Target, a cupin type-2 domain-containing protein from unclassified Elusimicrobiota: MKQSARFGSLAKTAFRTLGTLQVGVLVDGLKGRPISVLRIKMRPRAVHAPLWHARTSEFFTVLEGDQWAKIDGRRRHFKKGDFAFLPPGSVHGFRAGKRGVEVLAVFSPPLDLEHPDIVPQKP

Starting nanobody, numbered sequentially along its chain: QVQLVESGGGLVQAGGSLRLSCAASGYISSIYFMGWYRQAPGKERELVAGIYLSSGDTYYADSVKGRFTISRDNAKNTVYLQMNSLKPEDTAVYYCAAATVLDLGGLYWGQGTQVTVSS

Co-folded model of the target and the binder:
């Protein structure tokens, strides 16, 4: 049947560091939820190396700061309020601006941070 | 943190077989994916085959499907690439790589092992 509604505040997000990323889980996709929702931060000028997802689609929108992206070979700047949808197989990498960047990211099917479907592209 | 040691490269005639091995050591509990990349002279490094360690799901480049098989030995923290029906165009340095949940998108690399396929 239907899961219970869930509530929270961004101010209370617990973050874990995963390389160049700080990741806070807003909606955990475990136990059969159809999406996961993450708050992701990158430090100033940090680079997130290119990768793609084997099964998961991603939507992200910029909450603060900015980042440069290379998505399927195309370079694009994302600032507060800009968004992207990334289907499975879409190669994407990012470089945070001088003040860093924070995004809200939604994944469907959910991204499991302990067993991710991420395929690193190349260094 | 994570060390990868490849072995099994060498010279083989076209149509032959080789088996590459990659032993992982160090902080290996966080590794979620291991793969083989190759780099031929004058070309970019490319993913050839990969395996997700928890699910066992595999990926292969189109150029090697049906000829190469990636596998693992959980007890030895070792990943293998069985390469059959080798062609001269498979000639390259083959690198083992590992991805960790502690640094999403990052890779640890081995030193590489040369595979040479003569006609």
């Amino acid at each position: 049947m239907k899961q219970s509604a869930r509530f929270g505040s961004l101010a209370k997000t617990a973050f874990r560091t995963l390389g160049t990323l700080q990741v806070g889980v807003l909606v955990d996709g475990l136990k059969g939820r159809p999406i996961s929702v993450l708050r992701i931060k990158m430090r100033p000028r940090a680079v997130h190396a290119p990768l793609w997802h084997a099964r998961t689609s991603e939507f992200f929108t910029v909450l603060e700061g900015d980042q440069w992206a290379k998505i399927d070979g195309r370079r694009r700047h994302f600032k507060k309020g800009d968004f992207a949808f990334l289907p499975p197989g879409s190669v994407h990498g990012f470089r945070a601006g001088k003040r860093g960047v924070e995004v809200l990211a939604v994944f469907s099917p959910p991204l499991d941070l302990e067993h991710p479907d991420i395929v690193p592209q190349k260094p | 943190q994570v060390q990868l040691v490849e072995s099994g490269g060498g010279l083989v005639q076209a149509g032959g077989s080789l088996r590459l091995s990659c032993a992982a050591s160090g902080y290996i509990s966080s590794i979620y994916f291991m793969g083989w990349y190759r780099q031929a002279p004058g070309k970019e490094r490319e993913l050839v085959a990969g395996i997700y360690l928890s699910s066992g799901d595999t990926y292969y480049a189109d150029s090697v499907k049906g000829r190469f098989t990636i596998s693992r030995d959980n007890a030895k923290n070792t990943v293998y690439l069985q390469m059959n029906s080798l062609k001269p165009e498979d000639t390259a340095v083959y690198y083992c790589a590992a991805a960790t949940v502690l640094d999403l998108g990052g890779l640890y690399w081995g030193q590489g092992t040369q595979v040479t396929v003569s006609s």

Every structure and outcome here is a computed prediction, with no experimental test behind it.

## Design 1: CDR1 and CDR3

Problem: The starting nanobody has no reliable placement on the target. What follows from swapping its Y to I at position 32, F to W at 33, V to Y at 101 and L to I at 102?

Solution: Predicted affinity falls, so the start remains the incumbent, the best design so far. Neither docks convincingly, leaving no contacts to explain why.

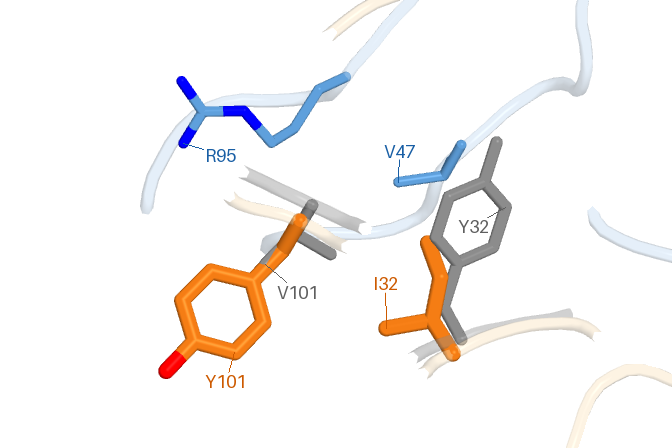
The swaps at 32 and 101 near target V47 and R95, with the old binder laid onto the new pose; old side chains are gray, new ones orange and target residues blue. Only one of the repeated predictions is pictured each time, with dashes for its possible hydrogen bonds; the discussion ignores those that don't recur across predictions.

## Design 2: Position 52

Problem: The binder's Y52, in CDR2, has no established contacts. What does Y to V at position 52 do?

Solution: It brings a large predicted gain and becomes the incumbent. A credible complex emerges, with V52 lightly touching the target's P116 through V119. Tyrosine may have been too bulky to let this stretch approach.

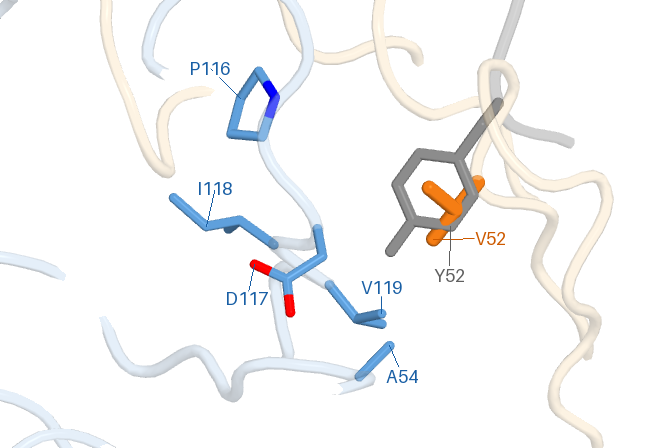
Y to V at 52, with target A54 and P116 through V119.

## Design 3: Positions 32 and 105

Problem: The binder's Y32 rests against target P116 and I118, while its G105 grazes target L51, I118 and P120. How do Y to H at position 32 and G to R at 105 fare?

Solution: The design scores far below the incumbent and its placement becomes uncertain. Both swaps bring polarity to nonpolar surfaces, so either could be responsible.

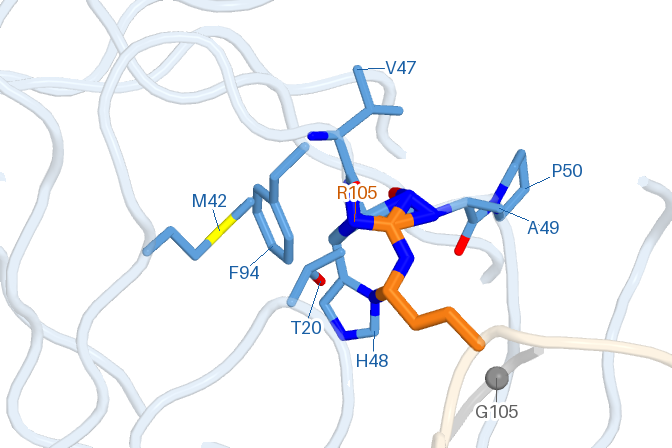
G to R at 105, with target H48, P50 and F94.

## Design 4: Positions 32 and 99

Problem: The binder's A99, in CDR3, just reaches target P120. What if A to L at position 99 accompanies Y to H at 32, the P116 and I118 contact?

Solution: Predicted affinity drops sharply, and no dependable pose remains. Histidine again is a suspect, but leucine could also crowd the interface.

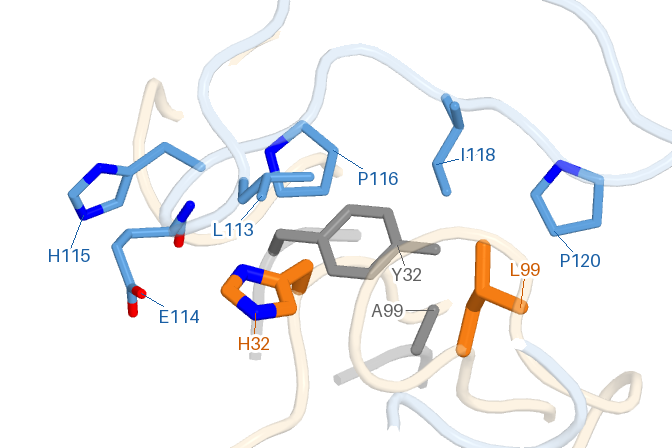
Y to H at 32 and A to L at 99, with target P116, I118 and P120.

## Design 5: Position 102

Problem: The binder's L102 forms a backbone-to-backbone hydrogen bond with target G19. What comes of L to S at position 102?

Solution: Predicted affinity holds about level, and the incumbent stays. Serine keeps the bond, which needs no particular side chain.

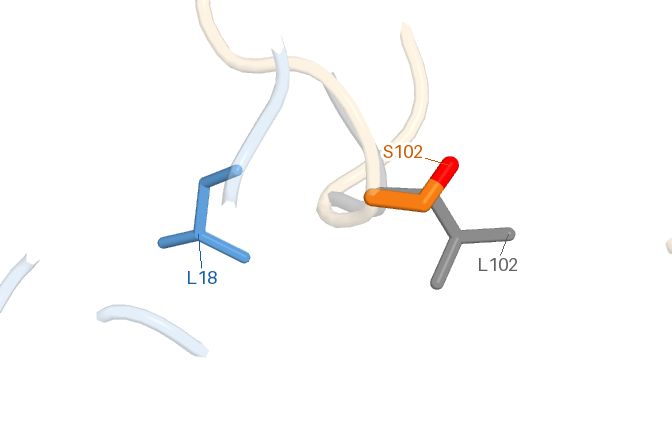
L to S at 102, near target L18.

## Design 6: CDR2 and CDR3

Problem: The binder's D57 forms a salt bridge with target R55, while its Y59, V101 and D103 lie against target W52, E114/P116 and G19, respectively. What about D to E at position 57, Y to M at 59, V to M at 101 and D to Y at 103?

Solution: This design is predicted to bind much more weakly and lacks a clear pose. Glutamate keeps the charge, but its extra length might misalign the bridge; with four swaps, that is only a guess.

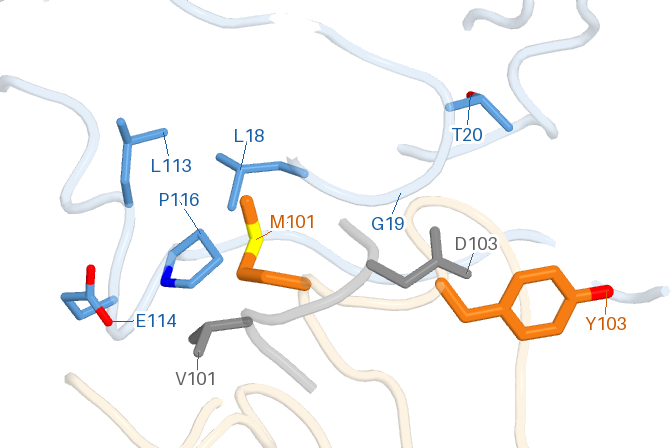
V to M at 101 and D to Y at 103, with target G19, E114 and P116.

## Design 7: Position 32

Problem: The binder's Y32 covers target P116 and I118. How does Y to L at position 32 compare?

Solution: The predicted loss is large, and the docking is no longer trustworthy. Hydrophobicity alone seems insufficient: a flat ring probably suits the proline better than a branched chain does.

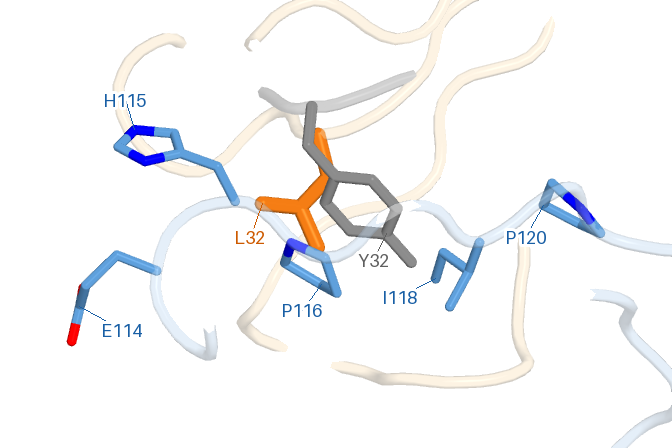
Y to L at 32, with target P116 and I118.

## Design 8: Position 59 and CDR3

Problem: The binder's Y59 contacts target W52, L102 bonds to target G19, L104 nestles against target L18 and I118, and G105 skims target L51, I118 and P120. What results from Y to R at position 59, L to F at 102, L to G at 104 and G to K at 105?

Solution: Together they are expected to hurt badly, leaving the pose unresolved. Removing the leucine at 104 and adding charges near nonpolar residues are both plausible causes.

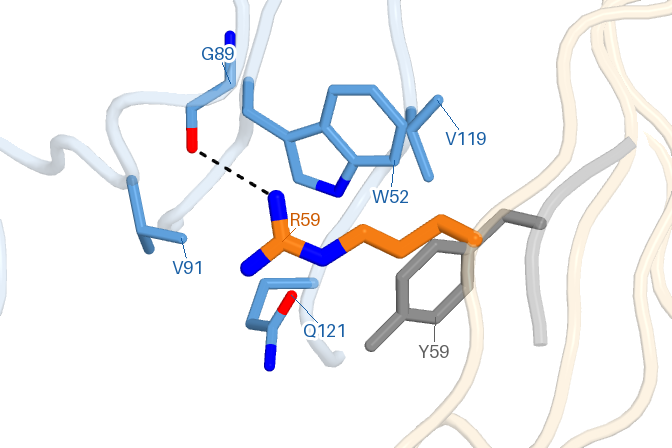
Y to R at 59, with target W52, V119 and Q121.

## Design 9: Positions 33 and 105

Problem: The binder's F33 sits on target V119 and P120, and its G105 brushes target L51, I118 and P120. What is the effect of F to I at position 33 with G to W at 105?

Solution: Predicted affinity falls steeply, with no credible docking. The lost ring, the added bulk or both may disrupt packing around target P120.

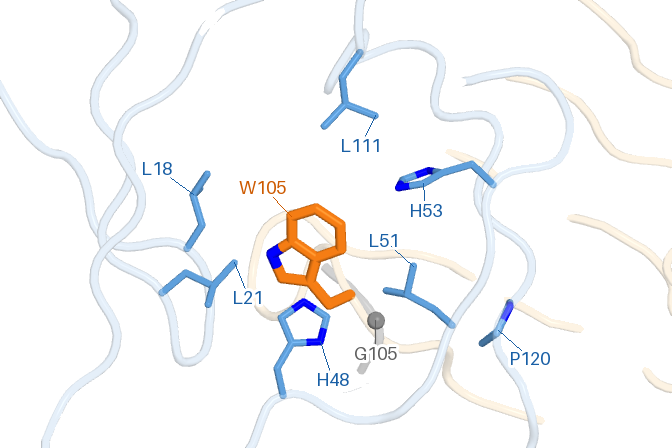
G to W at 105, with target L21, H48, L51 and P120.

## Design 10: Positions 55 and 101

Problem: The binder's S55 lightly touches target R55, and its V101 leans on target E114 and P116. Where do S to G at position 55 and V to T at 101 lead?

Solution: The pair scores above the incumbent and replaces it. Both positions keep their partners, while binder V52 now packs against target D117, binder D57 against target A54, and binder S54 gains a backbone hydrogen bond involving target R55. Glycine may let CDR2 settle closer, though threonine could also contribute.

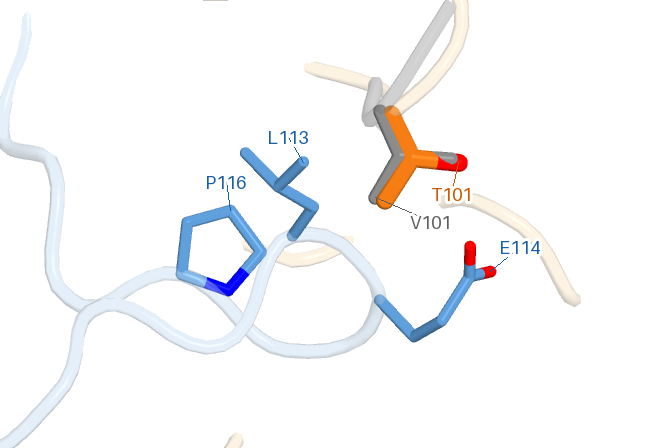
V to T at 101, with target L113, E114 and P116.

## Design 11: Position 59

Problem: The binder's Y59 lies against target W52. What does Y to E at position 59 bring?

Solution: A predicted loss, although glutamate touches both W52 and V119 on the target. Placing a charge against these nonpolar side chains probably costs more than the added contact returns.

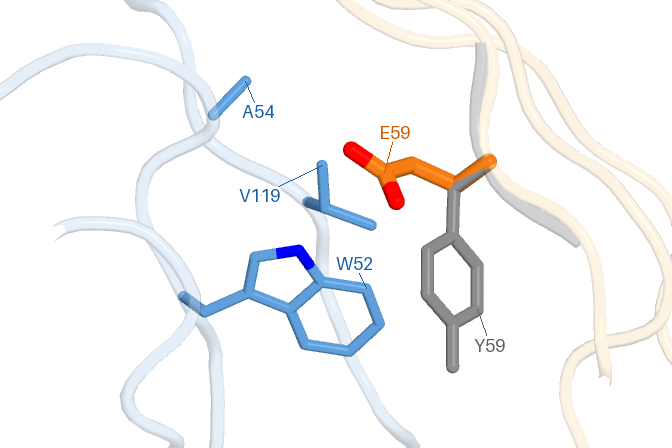
Y to E at 59, with target W52, A54 and V119.

## Design 12: All three CDRs

Problem: The binder's F33 meets target V119 and P120, V52 meets target D117, Y59 meets target W52, and G105 grazes target L51 and P120. How do F to Y at position 33, V to N at 52, Y to L at 59 and G to M at 105 perform?

Solution: They score far below the incumbent. Yet binder N52 hydrogen-bonds to the backbone of target P116 and I118, L59 adds target V119, and M105 packs against target L21, H48 and L51. The cost may lie elsewhere: binder D57 approaches the like-charged target D117, and both it and binder S54 lose contacts with target R55.

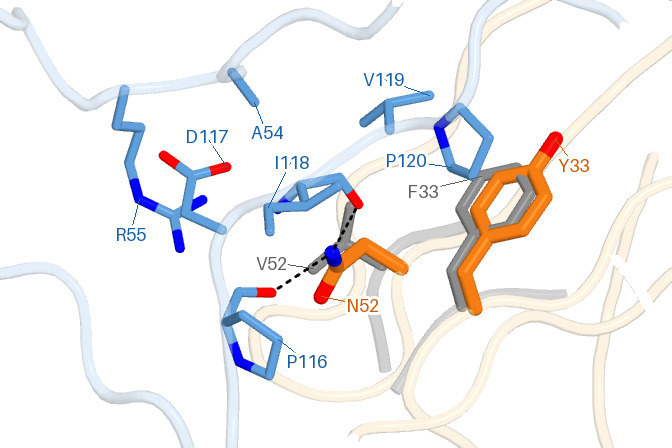
V to N at 52 and F to Y at 33, with target P116 through P120.

## Design 13: Position 102

Problem: In the current incumbent, L102 only skims target T17, L18 and G19. What does L to S at position 102 do here?

Solution: Predicted binding is essentially unchanged, and the swap is not kept. Serine makes the same faint contacts, suggesting that leucine contributes little.

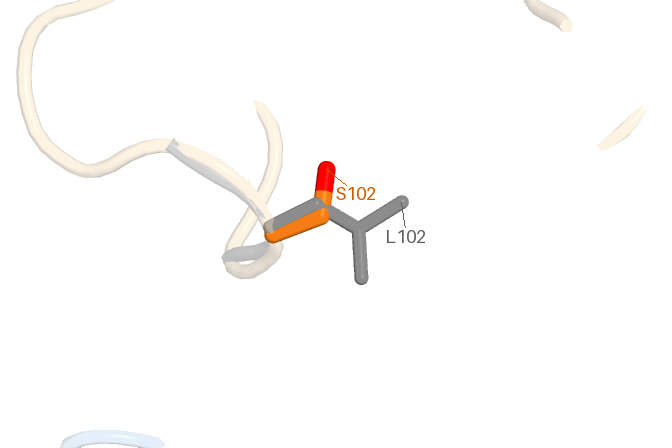
L to S at 102, with no target residue near enough to draw.

## Design 14: Position 32

Problem: The binder's Y32 still rests on target P116 and I118. What happens with Y to E at position 32?

Solution: Much weaker binding is predicted, and the pose becomes unreliable. Glutamate likely makes a poor cover for this nonpolar patch, with acidic target residues nearby.

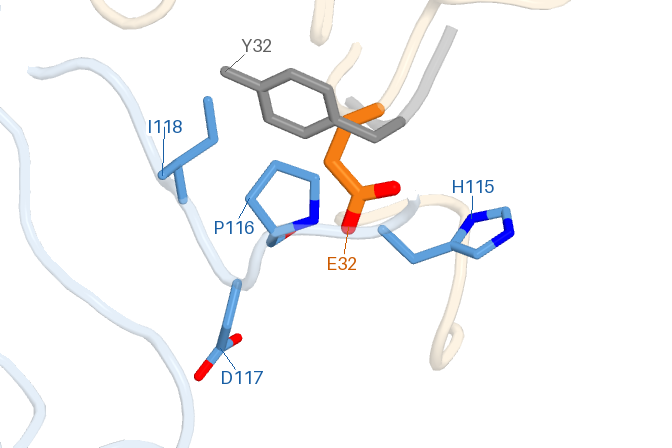
Y to E at 32, with target H115 through I118.

## Design 15: All three CDRs

Problem: The binder's Y32 contacts target P116 and I118, S54 hydrogen-bonds with target R55, Y59 contacts target W52, and T101 contacts target E114 and P116. What about Y to F at position 32, S to R at 54, Y to G at 59 and T to N at 101?

Solution: Predicted affinity rises, and all four swaps enter the incumbent. Binder F32 keeps its packing, R54 forms a salt bridge with target D112 and a hydrogen bond with target H115, and N101 hydrogen-bonds to target E114's side chain and backbone. These bonds may outweigh the contact with target W52 that G59 largely gives up and binder L47 loses, though no swap is isolated.

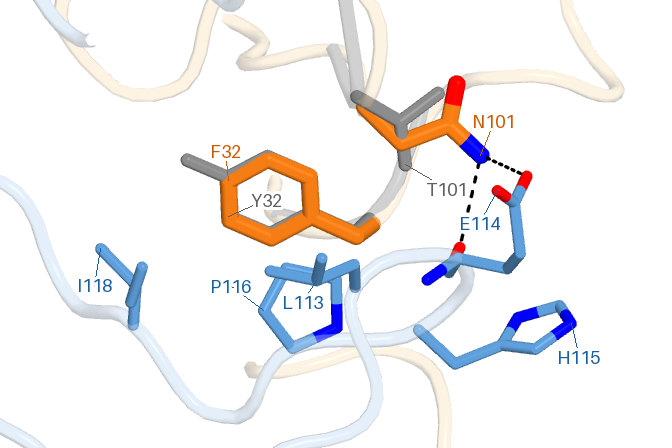
T to N at 101 and Y to F at 32, with target E114, P116 and I118.

## Design 16: Positions 101 and 103

Problem: The binder's N101 hydrogen-bonds to target E114, and its D103 lies against target G19. What follows from N to W at position 101 and D to S at 103?

Solution: A large predicted loss, with no convincing placement. Tryptophan may be too big to reproduce asparagine's bonds, but serine could share the blame.

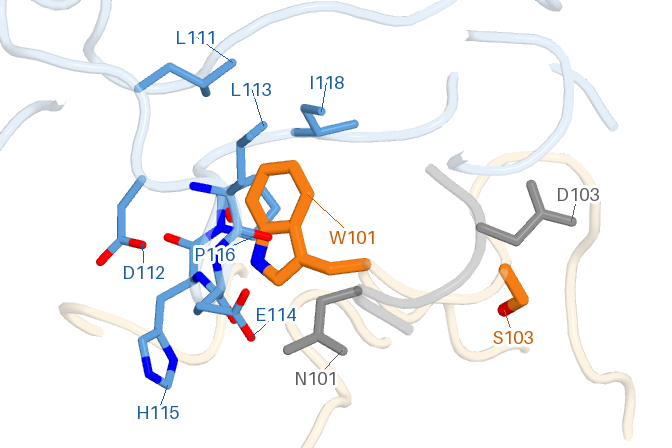
The swaps at 101 and 103, laid onto the earlier pose, with target E114, H115 and P116.

## Design 17: Positions 57 and 99

Problem: The binder's D57 touches target A54 and pairs with target R55, while its A99 grazes target P120. How do D to N at position 57 and A to L at 99 compare?

Solution: They are expected to hurt greatly, and the docking turns uncertain. Neutral asparagine cannot form the salt bridge, but leucine also appeared in the poorly scoring design 4, so either may matter.

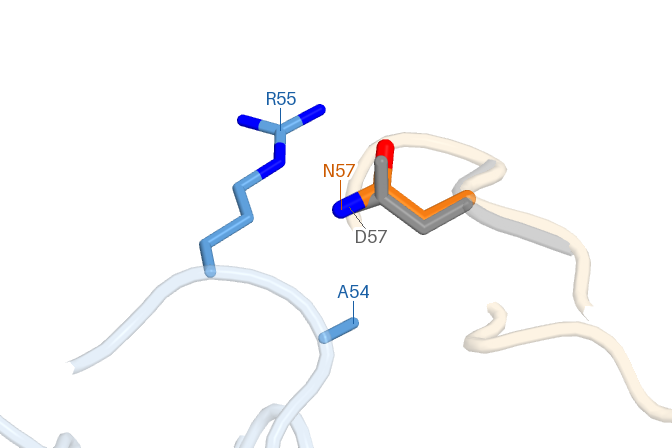
D to N at 57, laid onto the earlier pose, with target A54 and R55.

## Design 18: Position 32

Problem: The binder's F32 lies on target P116 and I118. What does F to I at position 32 do?

Solution: Predicted affinity falls a long way, even though isoleucine touches both residues. The contacts alone do not explain this, but a preference for a six-membered ring fits every swap tried here.

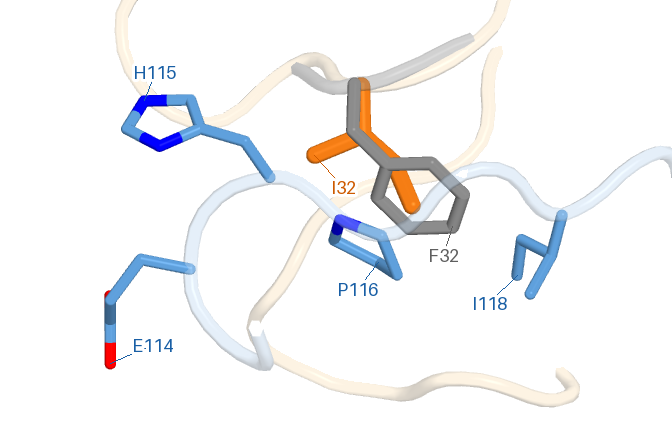
F to I at 32, with target P116 and I118.

## What this target wants

Design 15 is the overall best, with a confidently modelled interface and predicted binding far above the start: QVQLVESGGGLVQAGGSLRLSCAASGYISSIFFMGWYRQAPGKERELVAGIVLRGGDTGYADSVKGRFTISRDNAKNTVYLQMNSLKPEDTAVYYCAAATNLDLGGLYWGQGTQVTVSS

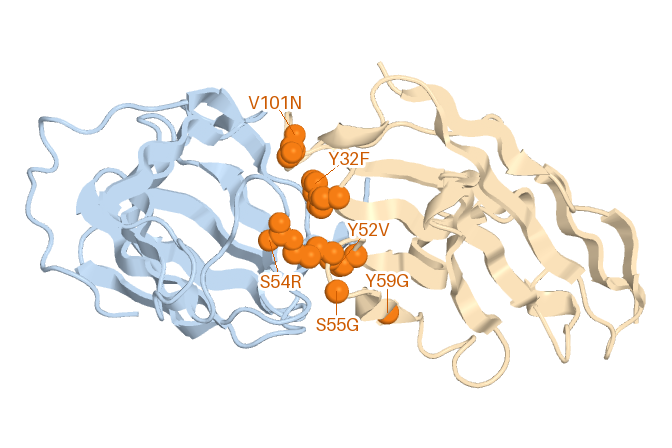
The final complex, with the target pale blue, the binder pale orange and side chains that differ from the start as orange spheres.

The predictions favor nonpolar packing along the target's P116 to P123. On the binder, that means F or Y at 32 and compact V rather than Y at 52, the best-supported choices. Binder F33 covers target V119 and P120, L104 meets target L18 and I118, and L107 and W109 reach target P123.

Polar partners complete the modelled interface: binder R54 for target D112 and H115, D57 for target R55, and N101 for target E114, although none was varied alone. In the framework, Y37 bonds to target P120's backbone and E44 pairs with target K122. Position 102 accepts L or S, and the best design has glycine at 55 and 59.

The predictions argue against aliphatic or acidic residues at 32 and glutamate at 59. Enlarging A99 or G105 also looks risky, though it was only tried alongside other swaps.